# Mutating a minibinder against an RCK domain protein

The target is an RCK N-terminal domain-containing protein, and the sequence used here may cover just one domain. Its binding site is mostly helical, with a loop along one edge, and mixes hydrophobic, polar and charged side chains.

Target sequence: MFVLIVGAGRVGSAVAKTALAAGHQVSVLDEDPLSHERLDVGEEGTWEDRGGRFTVGTALEIDALLEAGVEDADAFIAATDGDNTNLVIAQIAARRFQVERVIVRVMDPLRAAWYAEQGLETISPTAHAIDMFEKALGLD

Starting minibinder, 70 residues: MTKVEKIILDGADAMTNQMSPEEAKKKVPRSEVEKLSIEELEEAVEKFEIVKLVAVIEEMLKEVLEEKKQ

Folding the sequences together gives this model.
Amino acid sequence: MFVLIVGAGRVGSAVAKTALAAGHQVSVLDEDPLSHERLDVGEEGTWEDRGGRFTVGTALEIDALLEAGVEDADAFIAATDGDNTNLVIAQIAARRFQVERVIVRVMDPLRAAWYAEQGLETISPTAHAIDMFEKALGLD
Amino acid sequence: MTKVEKIILDGADAMTNQMSPEEAKKKVPRSEVEKLSIEELEEAVEKFEIVKLVAVIEEMLKEVLEEKKQ
Repeated sequence: MFVLIVGAGRVGSAVAKTALAAGHQVSVLDEDPLSHERLDVGEEGTWEDRGGRFTVGTALEIDALLEAGVEDADAFIAATDGDNTNLVIAQIAARRFQVERVIVRVMDPLRAAWYAEQGLETISPTAHAIDMFEKALGLD
Repeated sequence: MTKVEKIILDGADAMTNQMSPEEAKKKVPRSEVEKLSIEELEEAVEKFEIVKLVAVIEEMLKEVLEEKKQ
């Protein structure tokens, strides 16, 4: 499938590399050109040599989303560091471009209910970590 | 960050924090909206409609846009 990942931080770049190694088409969009380096860490050849696509731009701009291939995306992952940015770009992908699967990282777990009410598939690393610590201590 | 991007992210912040209309207007005052060009206002209105951001700010954006087109 074609996966568009916005945000090449630690999470986004790791998911991008795993998806590409699994044989998917992967496009990464990040406003910081230095984020490209994370896609090459521990790999042979550049991201592009391995078949990956990288676009520099802000996903808040429709033209950047188009350049990154949002119209061809089967899945869209909003994984920037900003919850409000992730909300906005995920809704653009879902509503304007009708991407079939949109997954949103929510850093603030108090916002997760609002994101879920919009019909977005959410991943809350903080809520997940809390659950894991509570299970480890038998506090579930 | 552009003026439009700031307004859109402030609108998202107002929405996710469930701000009252009065709180939202303090976050995105009309005086800042009036500084936008017609093109910037059209972009902001489109994104507020797509994302379903805070209605009071969307209405303000539309009012200022209509005023500038006359």

The binder's helix 1 runs past target Leu60, Asn84 and Trp114, while its helix 4 faces target Ile92, Arg95 and Arg96. All structures and binding changes here come from computation, not experiment. Each mutant is made from, and compared with, the best design so far, called the parent sequence.

## 1. Met15 to Leu, Thr16 to Val, Val54 to Pro

Binder Met15 and Thr16, in helix 1, both lean on target Trp114. Val54 sits in a binder loop with no lasting target contact.

Predicted affinity rises, and this mutant becomes the parent sequence. Leu15 and Val16 stay against the tryptophan, Val16 also reaches target Arg111, and binder Val51 gains a backbone hydrogen bond to target Arg95. Pro54 stays clear. Replacing threonine's hydroxyl with a methyl may suit the aromatic surface, though any of the three mutations could contribute.

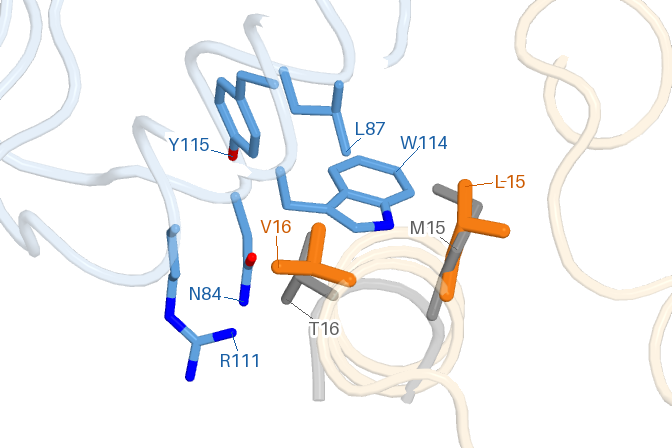
Thr16 to Val and Met15 to Leu, with old side chains gray, new ones orange, and target residues including Arg111 and Trp114 blue. In every panel, a dashed line is a polar contact in that particular model; the text counts only contacts that most of the models share.

## 2. Lys47 to Ile, Val51 to Ala

In helix 4, binder Lys47 touches target Ile92 and hydrogen-bonds to the backbone of target Leu60. Binder Val51 meets target Val88, Gln91 and Arg95.

The pair is expected to enhance affinity and is carried forward. Ile47 keeps only the Ile92 contact and Ala51 only Gln91, while binder Glu46 settles against target Ile62. A compact hydrophobic residue may cost less to bury than lysine, and alanine may let the helix sit more comfortably.

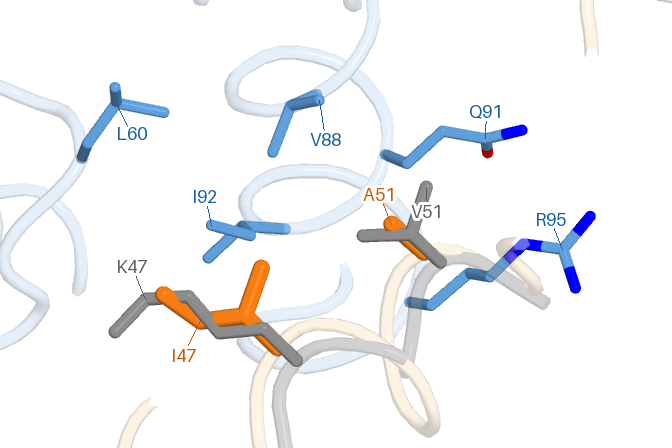
Val51 to Ala and Lys47 to Ile, near target Leu60, Gln91 and Ile92.

## 3. Glu43 to Arg, Val45 to Ile

Binder Glu43, also in helix 4, only grazes target Leu60 and Glu61. Binder Val45 has no consistent partner on the target.

By the model, this mutant is more likely to bind, so both mutations join the parent sequence. Arg43 forms a salt bridge with target Glu61, while Ile45 remains outside the interface. Turning a like charge into an opposite one is the likeliest explanation, although it is not tested alone.

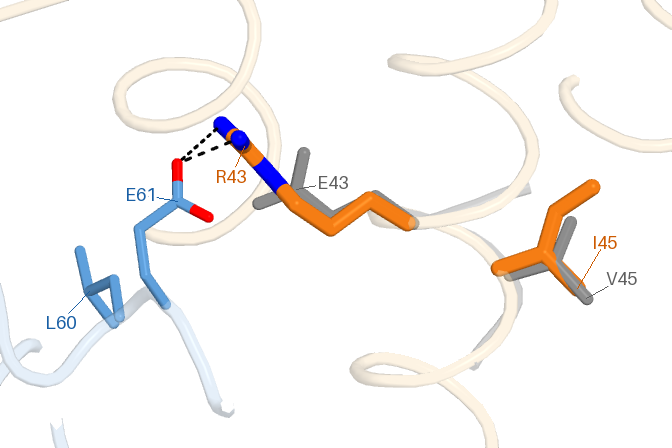
Glu43 to Arg and Val45 to Ile, with target Leu60 and Glu61.

## 4. Val16 to Ala, Ile47 to Met, Lys52 to Arg

Binder Val16 touches target Arg111 and Trp114, Ile47 touches target Ile92, and the loop residue Lys52 lies against the similarly charged target Arg95.

Predicted affinity falls sharply, leaving the parent sequence unchanged. Ala16 trades Trp114 for target Tyr115, Met47 reaches target Ile62 as binder Glu46 loses it, and Arg52 still faces a positive charge. Alanine may be too small to cover the tryptophan.

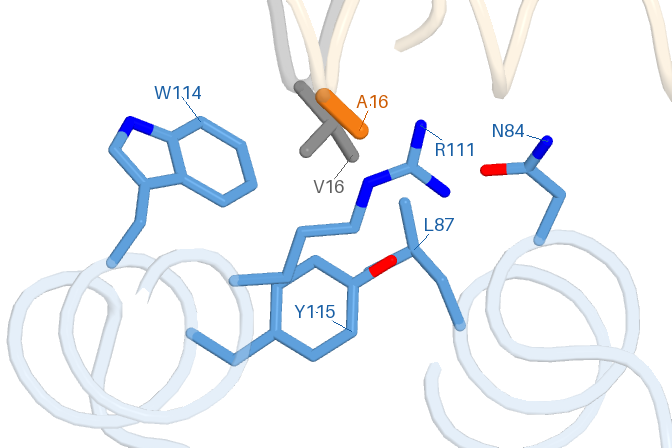
Val16 to Ala, near target Arg111, Trp114 and Tyr115.

## 5. Asp13 to Leu, Ile47 to Leu

Binder Asp13, in helix 1, hydrogen-bonds to target Asn84 and forms a salt bridge with target Arg111. Ile47 rests on target Ile92.

The model finds this mutant far less likely to bind, and it is dropped. The binder cannot be placed reliably, so its new contacts are unknown. Leucine can make neither of aspartate's polar interactions, which is a plausible cause.

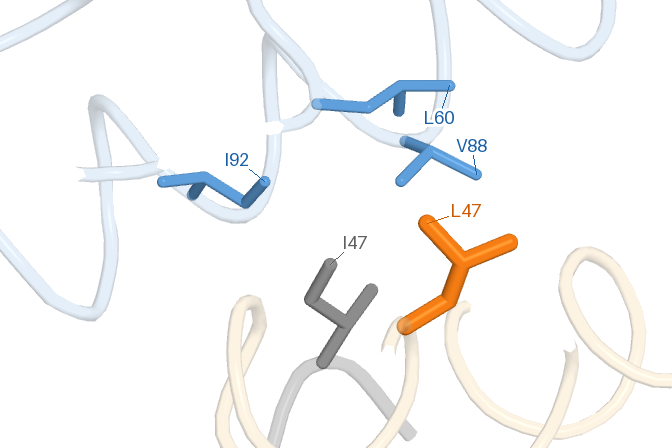
Ile47 to Leu, with target Leu60, Val88 and Ile92.

## 6. Leu15 to Ile, Ile50 to Asp

Binder Leu15 touches target Trp114. Ile50, in helix 4, lies against target Ile92 and Arg96, with a backbone hydrogen bond to Arg95.

These mutations are expected to reduce affinity and are not kept. Ile15 still meets the tryptophan. Asp50 gains a salt bridge to Arg96 but loses Ile92 and the backbone bond, suggesting that a charge pair does not repay the lost hydrophobic contact.

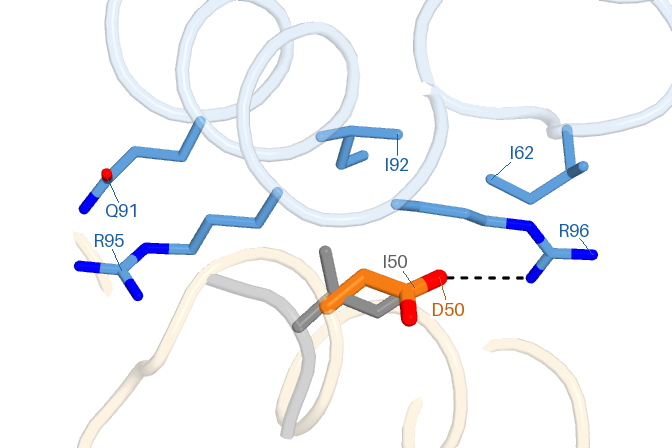
Ile50 to Asp, beside target Ile92, Arg95 and Arg96.

## 7. Glu46 to Arg, Ile50 to His, Lys52 to Tyr

Binder Glu46, in helix 4, touches target Ile62 and pairs with target Arg96. Ile50 covers target Ile92 and Arg96, and Lys52 adjoins target Arg95.

A large fall in predicted affinity rules this mutant out. Arg46 loses the salt bridge, His50 hydrogen-bonds to Arg96 but leaves Ile92, and Tyr52 rests on Arg95. Those losses probably outweigh any relief from removing lysine's charge.

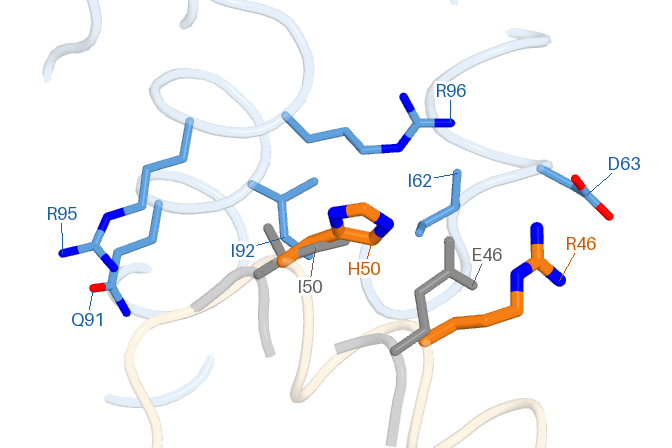
Ile50 to His and Glu46 to Arg, near target Ile62, Ile92 and Arg96.

## 8. Glu5 to Thr, Ile8 to Val, Leu9 to Gln

Along binder helix 1, Glu5 touches target Leu60, Ile8 touches target Val88, and Leu9 nestles among target Leu60, Asn84 and Thr85.

Computed affinity drops steeply, and the parent sequence stands. Thr5 and Val8 keep their partners, but Gln9 offers only a hydrogen bond to Thr85. That may be a poor substitute for leucine's nonpolar fit.

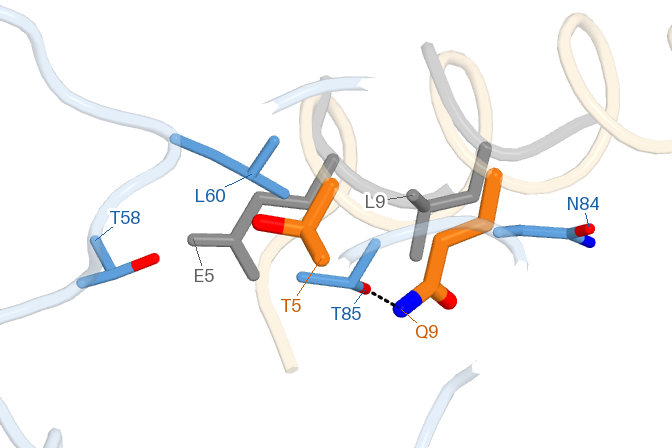
Leu9 to Gln and Glu5 to Thr, with target Leu60, Asn84 and Thr85.

## 9. Leu15 to Glu, Glu46 to Asp

Binder Leu15 sits on target Trp114, while Glu46 spans target Ile62 and Arg96.

This mutant is less likely to bind, by the model, and is set aside. Asp46 loses the salt bridge and only brushes Ile62, presumably because it is one carbon shorter. Glu15 still touches the tryptophan, but its charge may be unwelcome there.

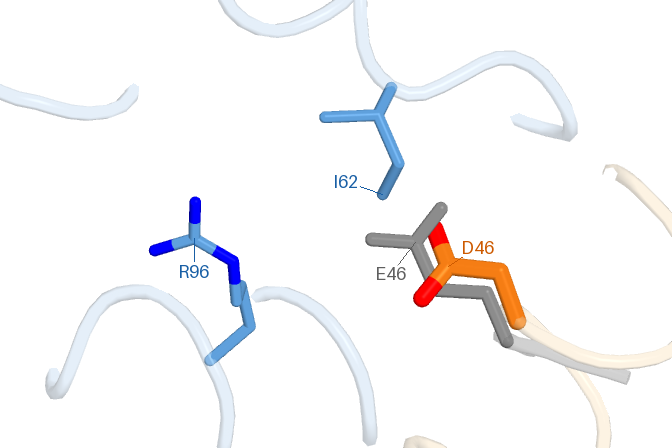
Glu46 to Asp, with target Ile62 and Arg96.

## 10. Gln18 to Tyr, Ile50 to Trp

Gln18, in a binder loop, just skims target Trp114. Binder Ile50 contacts target Ile92, Arg95 and Arg96.

Predicted affinity is essentially unchanged, so the parent sequence stays. Tyr18 touches and hydrogen-bonds to target Trp114 and Glu117. Trp50 leaves Ile92 but lies against both arginines and retains the backbone bond. Gains and losses may cancel.

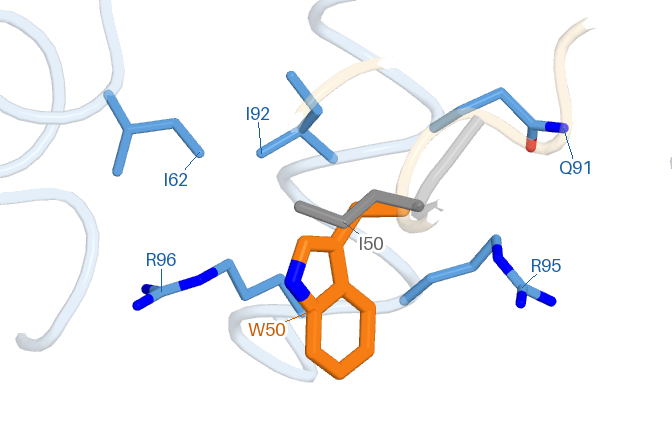
Ile50 to Trp, beside target Ile92, Arg95 and Arg96.

## 11. Val16 to Ile, Ile47 to Trp

Binder Val16 meets target Arg111 and Trp114, and Ile47 meets target Ile92.

The larger pair is expected to reduce affinity greatly and is discarded. Ile16 adds target Asn84, Leu87 and Tyr115 but loses Trp114. Trp47 spreads onto target Leu60, Ile62 and Val88, while binder Glu46 loses Ile62. Despite the added contacts, the bulk may shift the helices out of their preferred fit.

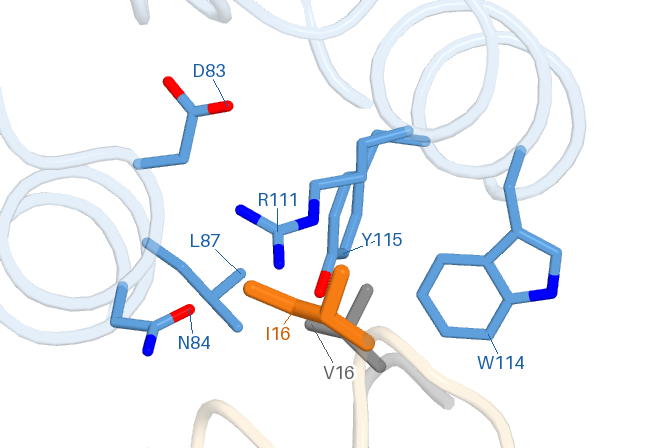
Val16 to Ile, among target Asn84, Leu87, Arg111, Trp114 and Tyr115.

## 12. Ala12 to His, Ile50 to Asp

Binder Ala12, in helix 1, sits against target Asn84. Ile50 lies on target Ile92 and Arg96.

Binding becomes much less likely in the model, and neither mutation is kept. Asp50 again exchanges Ile92 for a salt bridge. His12 hydrogen-bonds to target Asn84 and Tyr115, but binder Val16 loses target Trp114. The fall exceeds that of mutant 6, hinting that histidine crowds this spot.

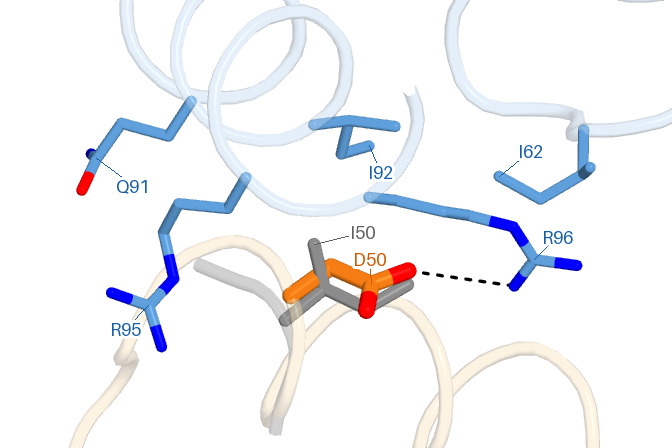
Ile50 to Asp, with target Gln91, Ile92 and Arg96.

## 13. Glu5 to Ser, Leu9 to Met

Both binder residues touch target Leu60, and Leu9 also meets target Asn84 and Thr85.

Predicted affinity falls far below that of the parent sequence, which is retained. Ser5 nearly loses Leu60, Met9 keeps leucine's partners and adds target Val88, and binder Glu46 leaves target Ile62. Poorer cover of Leu60 and methionine's flexibility could both contribute.

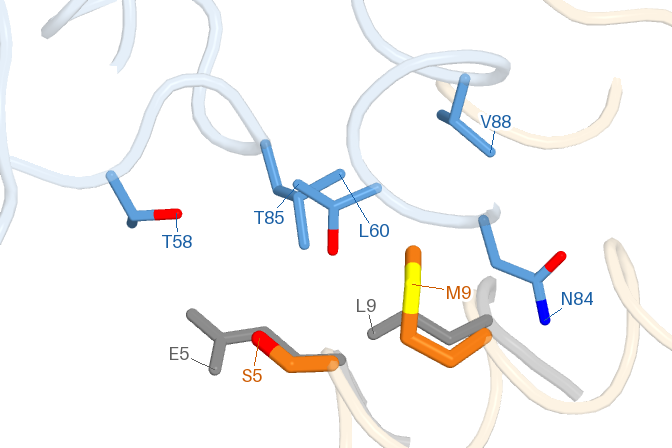
Leu9 to Met and Glu5 to Ser, near target Leu60, Thr85 and Val88.

## 14. Glu5 to Pro, Leu15 to Phe

Toward opposite ends of binder helix 1, Glu5 touches target Leu60 and Leu15 touches target Trp114.

This mutant is expected to lose much of its affinity and goes no further. Phe15 adds target Leu87, but Pro5 scarcely reaches Leu60. Proline lacks a backbone amide hydrogen and may also disturb the helix.

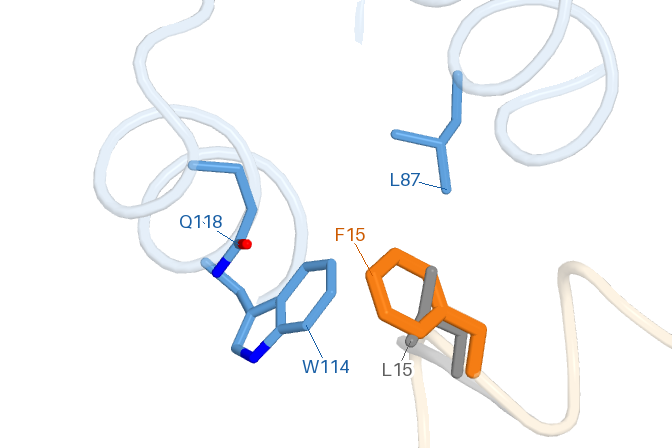
Leu15 to Phe, with target Leu87, Trp114 and Gln118.

## 15. Glu5 to Tyr, Ile50 to Leu

Binder Glu5 rests on target Leu60, and Ile50 on target Ile92 and Arg96.

Modelled affinity falls sharply, so the pair is rejected. Tyr5 adds target Thr58 and a hydrogen bond to target Glu61, and Leu50 preserves isoleucine's contacts. Binder Glu46 loses target Ile62, but the contacts do not readily explain so large a fall.

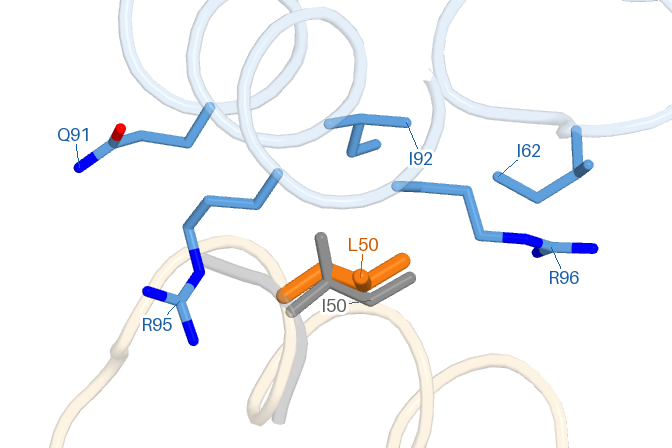
Ile50 to Leu, near target Ile92, Arg95 and Arg96.

## 16. Glu5 to Pro, Arg43 to Tyr

Both binder residues face the target's loop, with Glu5 on its Leu60 and Arg43 paired with its Glu61.

By the model, this mutant is far less likely to bind, and the parent sequence remains. Pro5 loses contact, while Tyr43 swaps the salt bridge for hydrogen bonds to the backbone of target Leu60 and Ile62. These apparently cannot offset the combined losses.

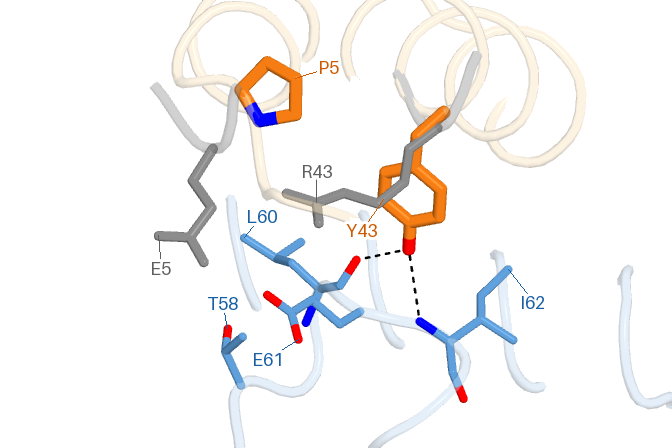
Arg43 to Tyr and Glu5 to Pro, with target Leu60, Glu61 and Ile62.

## 17. Asp13 to His, Arg43 to Asn, Ile50 to Leu

Binder Asp13 bonds with target Asn84 and Arg111, Arg43 pairs with target Glu61, and Ile50 contacts target Ile92, Arg95 and Arg96.

Together, the mutations are expected to reduce affinity severely, and none is kept. His13 only grazes Asn84, Asn43 hydrogen-bonds to the backbone of target Leu60, and Leu50 loses the bond to Arg95. The missing salt bridges are a likely cause.

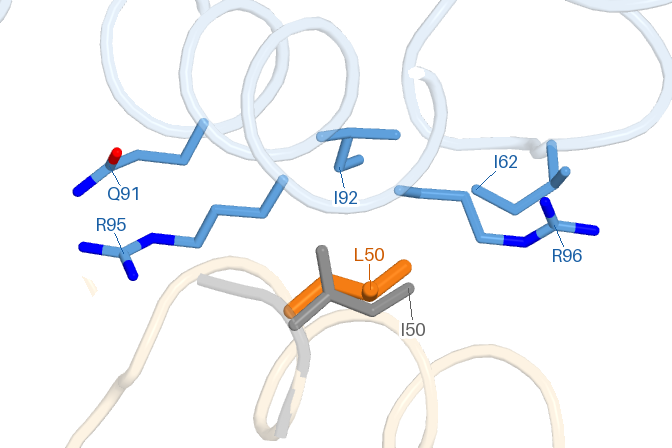
Ile50 to Leu, with target Gln91, Ile92, Arg95 and Arg96.

## 18. Glu5 to Met, Leu9 to Ile

Binder Glu5 and Leu9 share target Leu60, with Leu9 extending to target Asn84 and Thr85.

Predicted affinity falls, and the parent sequence holds. Met5 adds target Thr58, but Ile9 touches only Leu60. Isoleucine branches closer to the backbone, which may keep it from filling leucine's space.

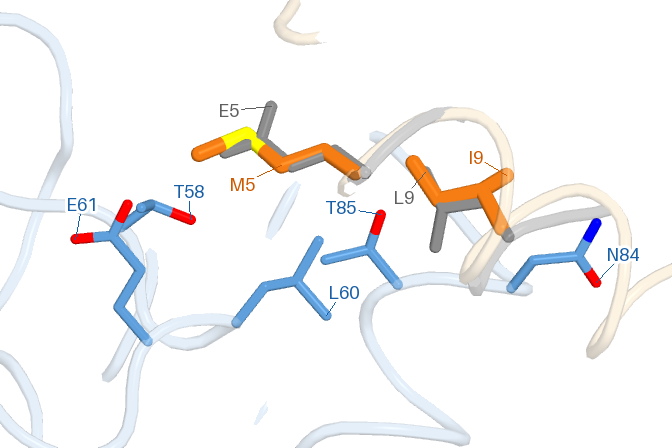
Leu9 to Ile and Glu5 to Met, near target Thr58, Leu60, Asn84 and Thr85.

## What this target wants from a binder

The best design is mutant 3, which carries Met15 to Leu, Thr16 to Val, Glu43 to Arg, Val45 to Ile, Lys47 to Ile, Val51 to Ala and Val54 to Pro. Its interface is modelled with confidence, and it is predicted to be far more likely to bind than the starting design.

Final sequence: MTKVEKIILDGADALVNQMSPEEAKKKVPRSEVEKLSIEELERAIEIFEIAKLPAVIEEMLKEVLEEKKQ

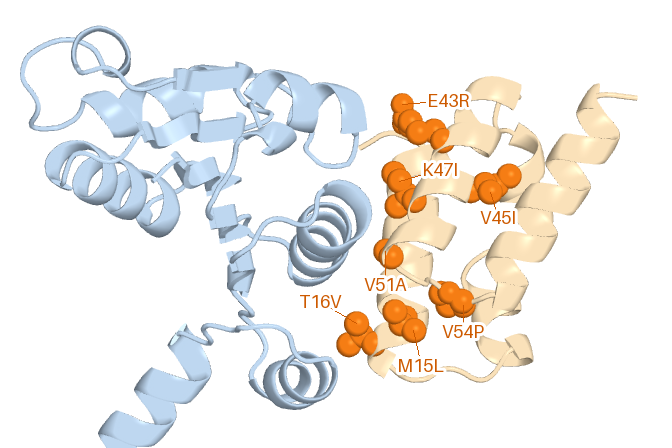
The final complex, with the target pale blue, the binder pale orange, and side chains that differ from the start as orange spheres.

Because the mutations come in groups, preferences at single positions are inferences. On binder helix 1, the predictions favor leucine at position 9 against target Leu60, Asn84 and Thr85, a small residue at 12, and aspartate at 13 for target Asn84 and Arg111. Modest hydrophobic side chains, Leu15 and Val16, cover target Trp114. Binder Glu5 looks worth keeping, since every mutant that replaces it has lower predicted affinity.

On binder helix 4, they favor complementary charges with enough reach: Arg43 for target Glu61, and Glu46 for target Arg96. Binder Ile47 and Ile50 cover target Ile92, with the small Ala51 alongside. Tryptophan at 50 is tolerated, at least together with binder Tyr18.

The predictions argue against breaking the salt bridges, placing polar side chains at binder positions 9 or 50, and adding bulk at 12 or 47. Even similar hydrophobic residues may not be interchangeable, and extra contacts alone are no sign of higher predicted affinity.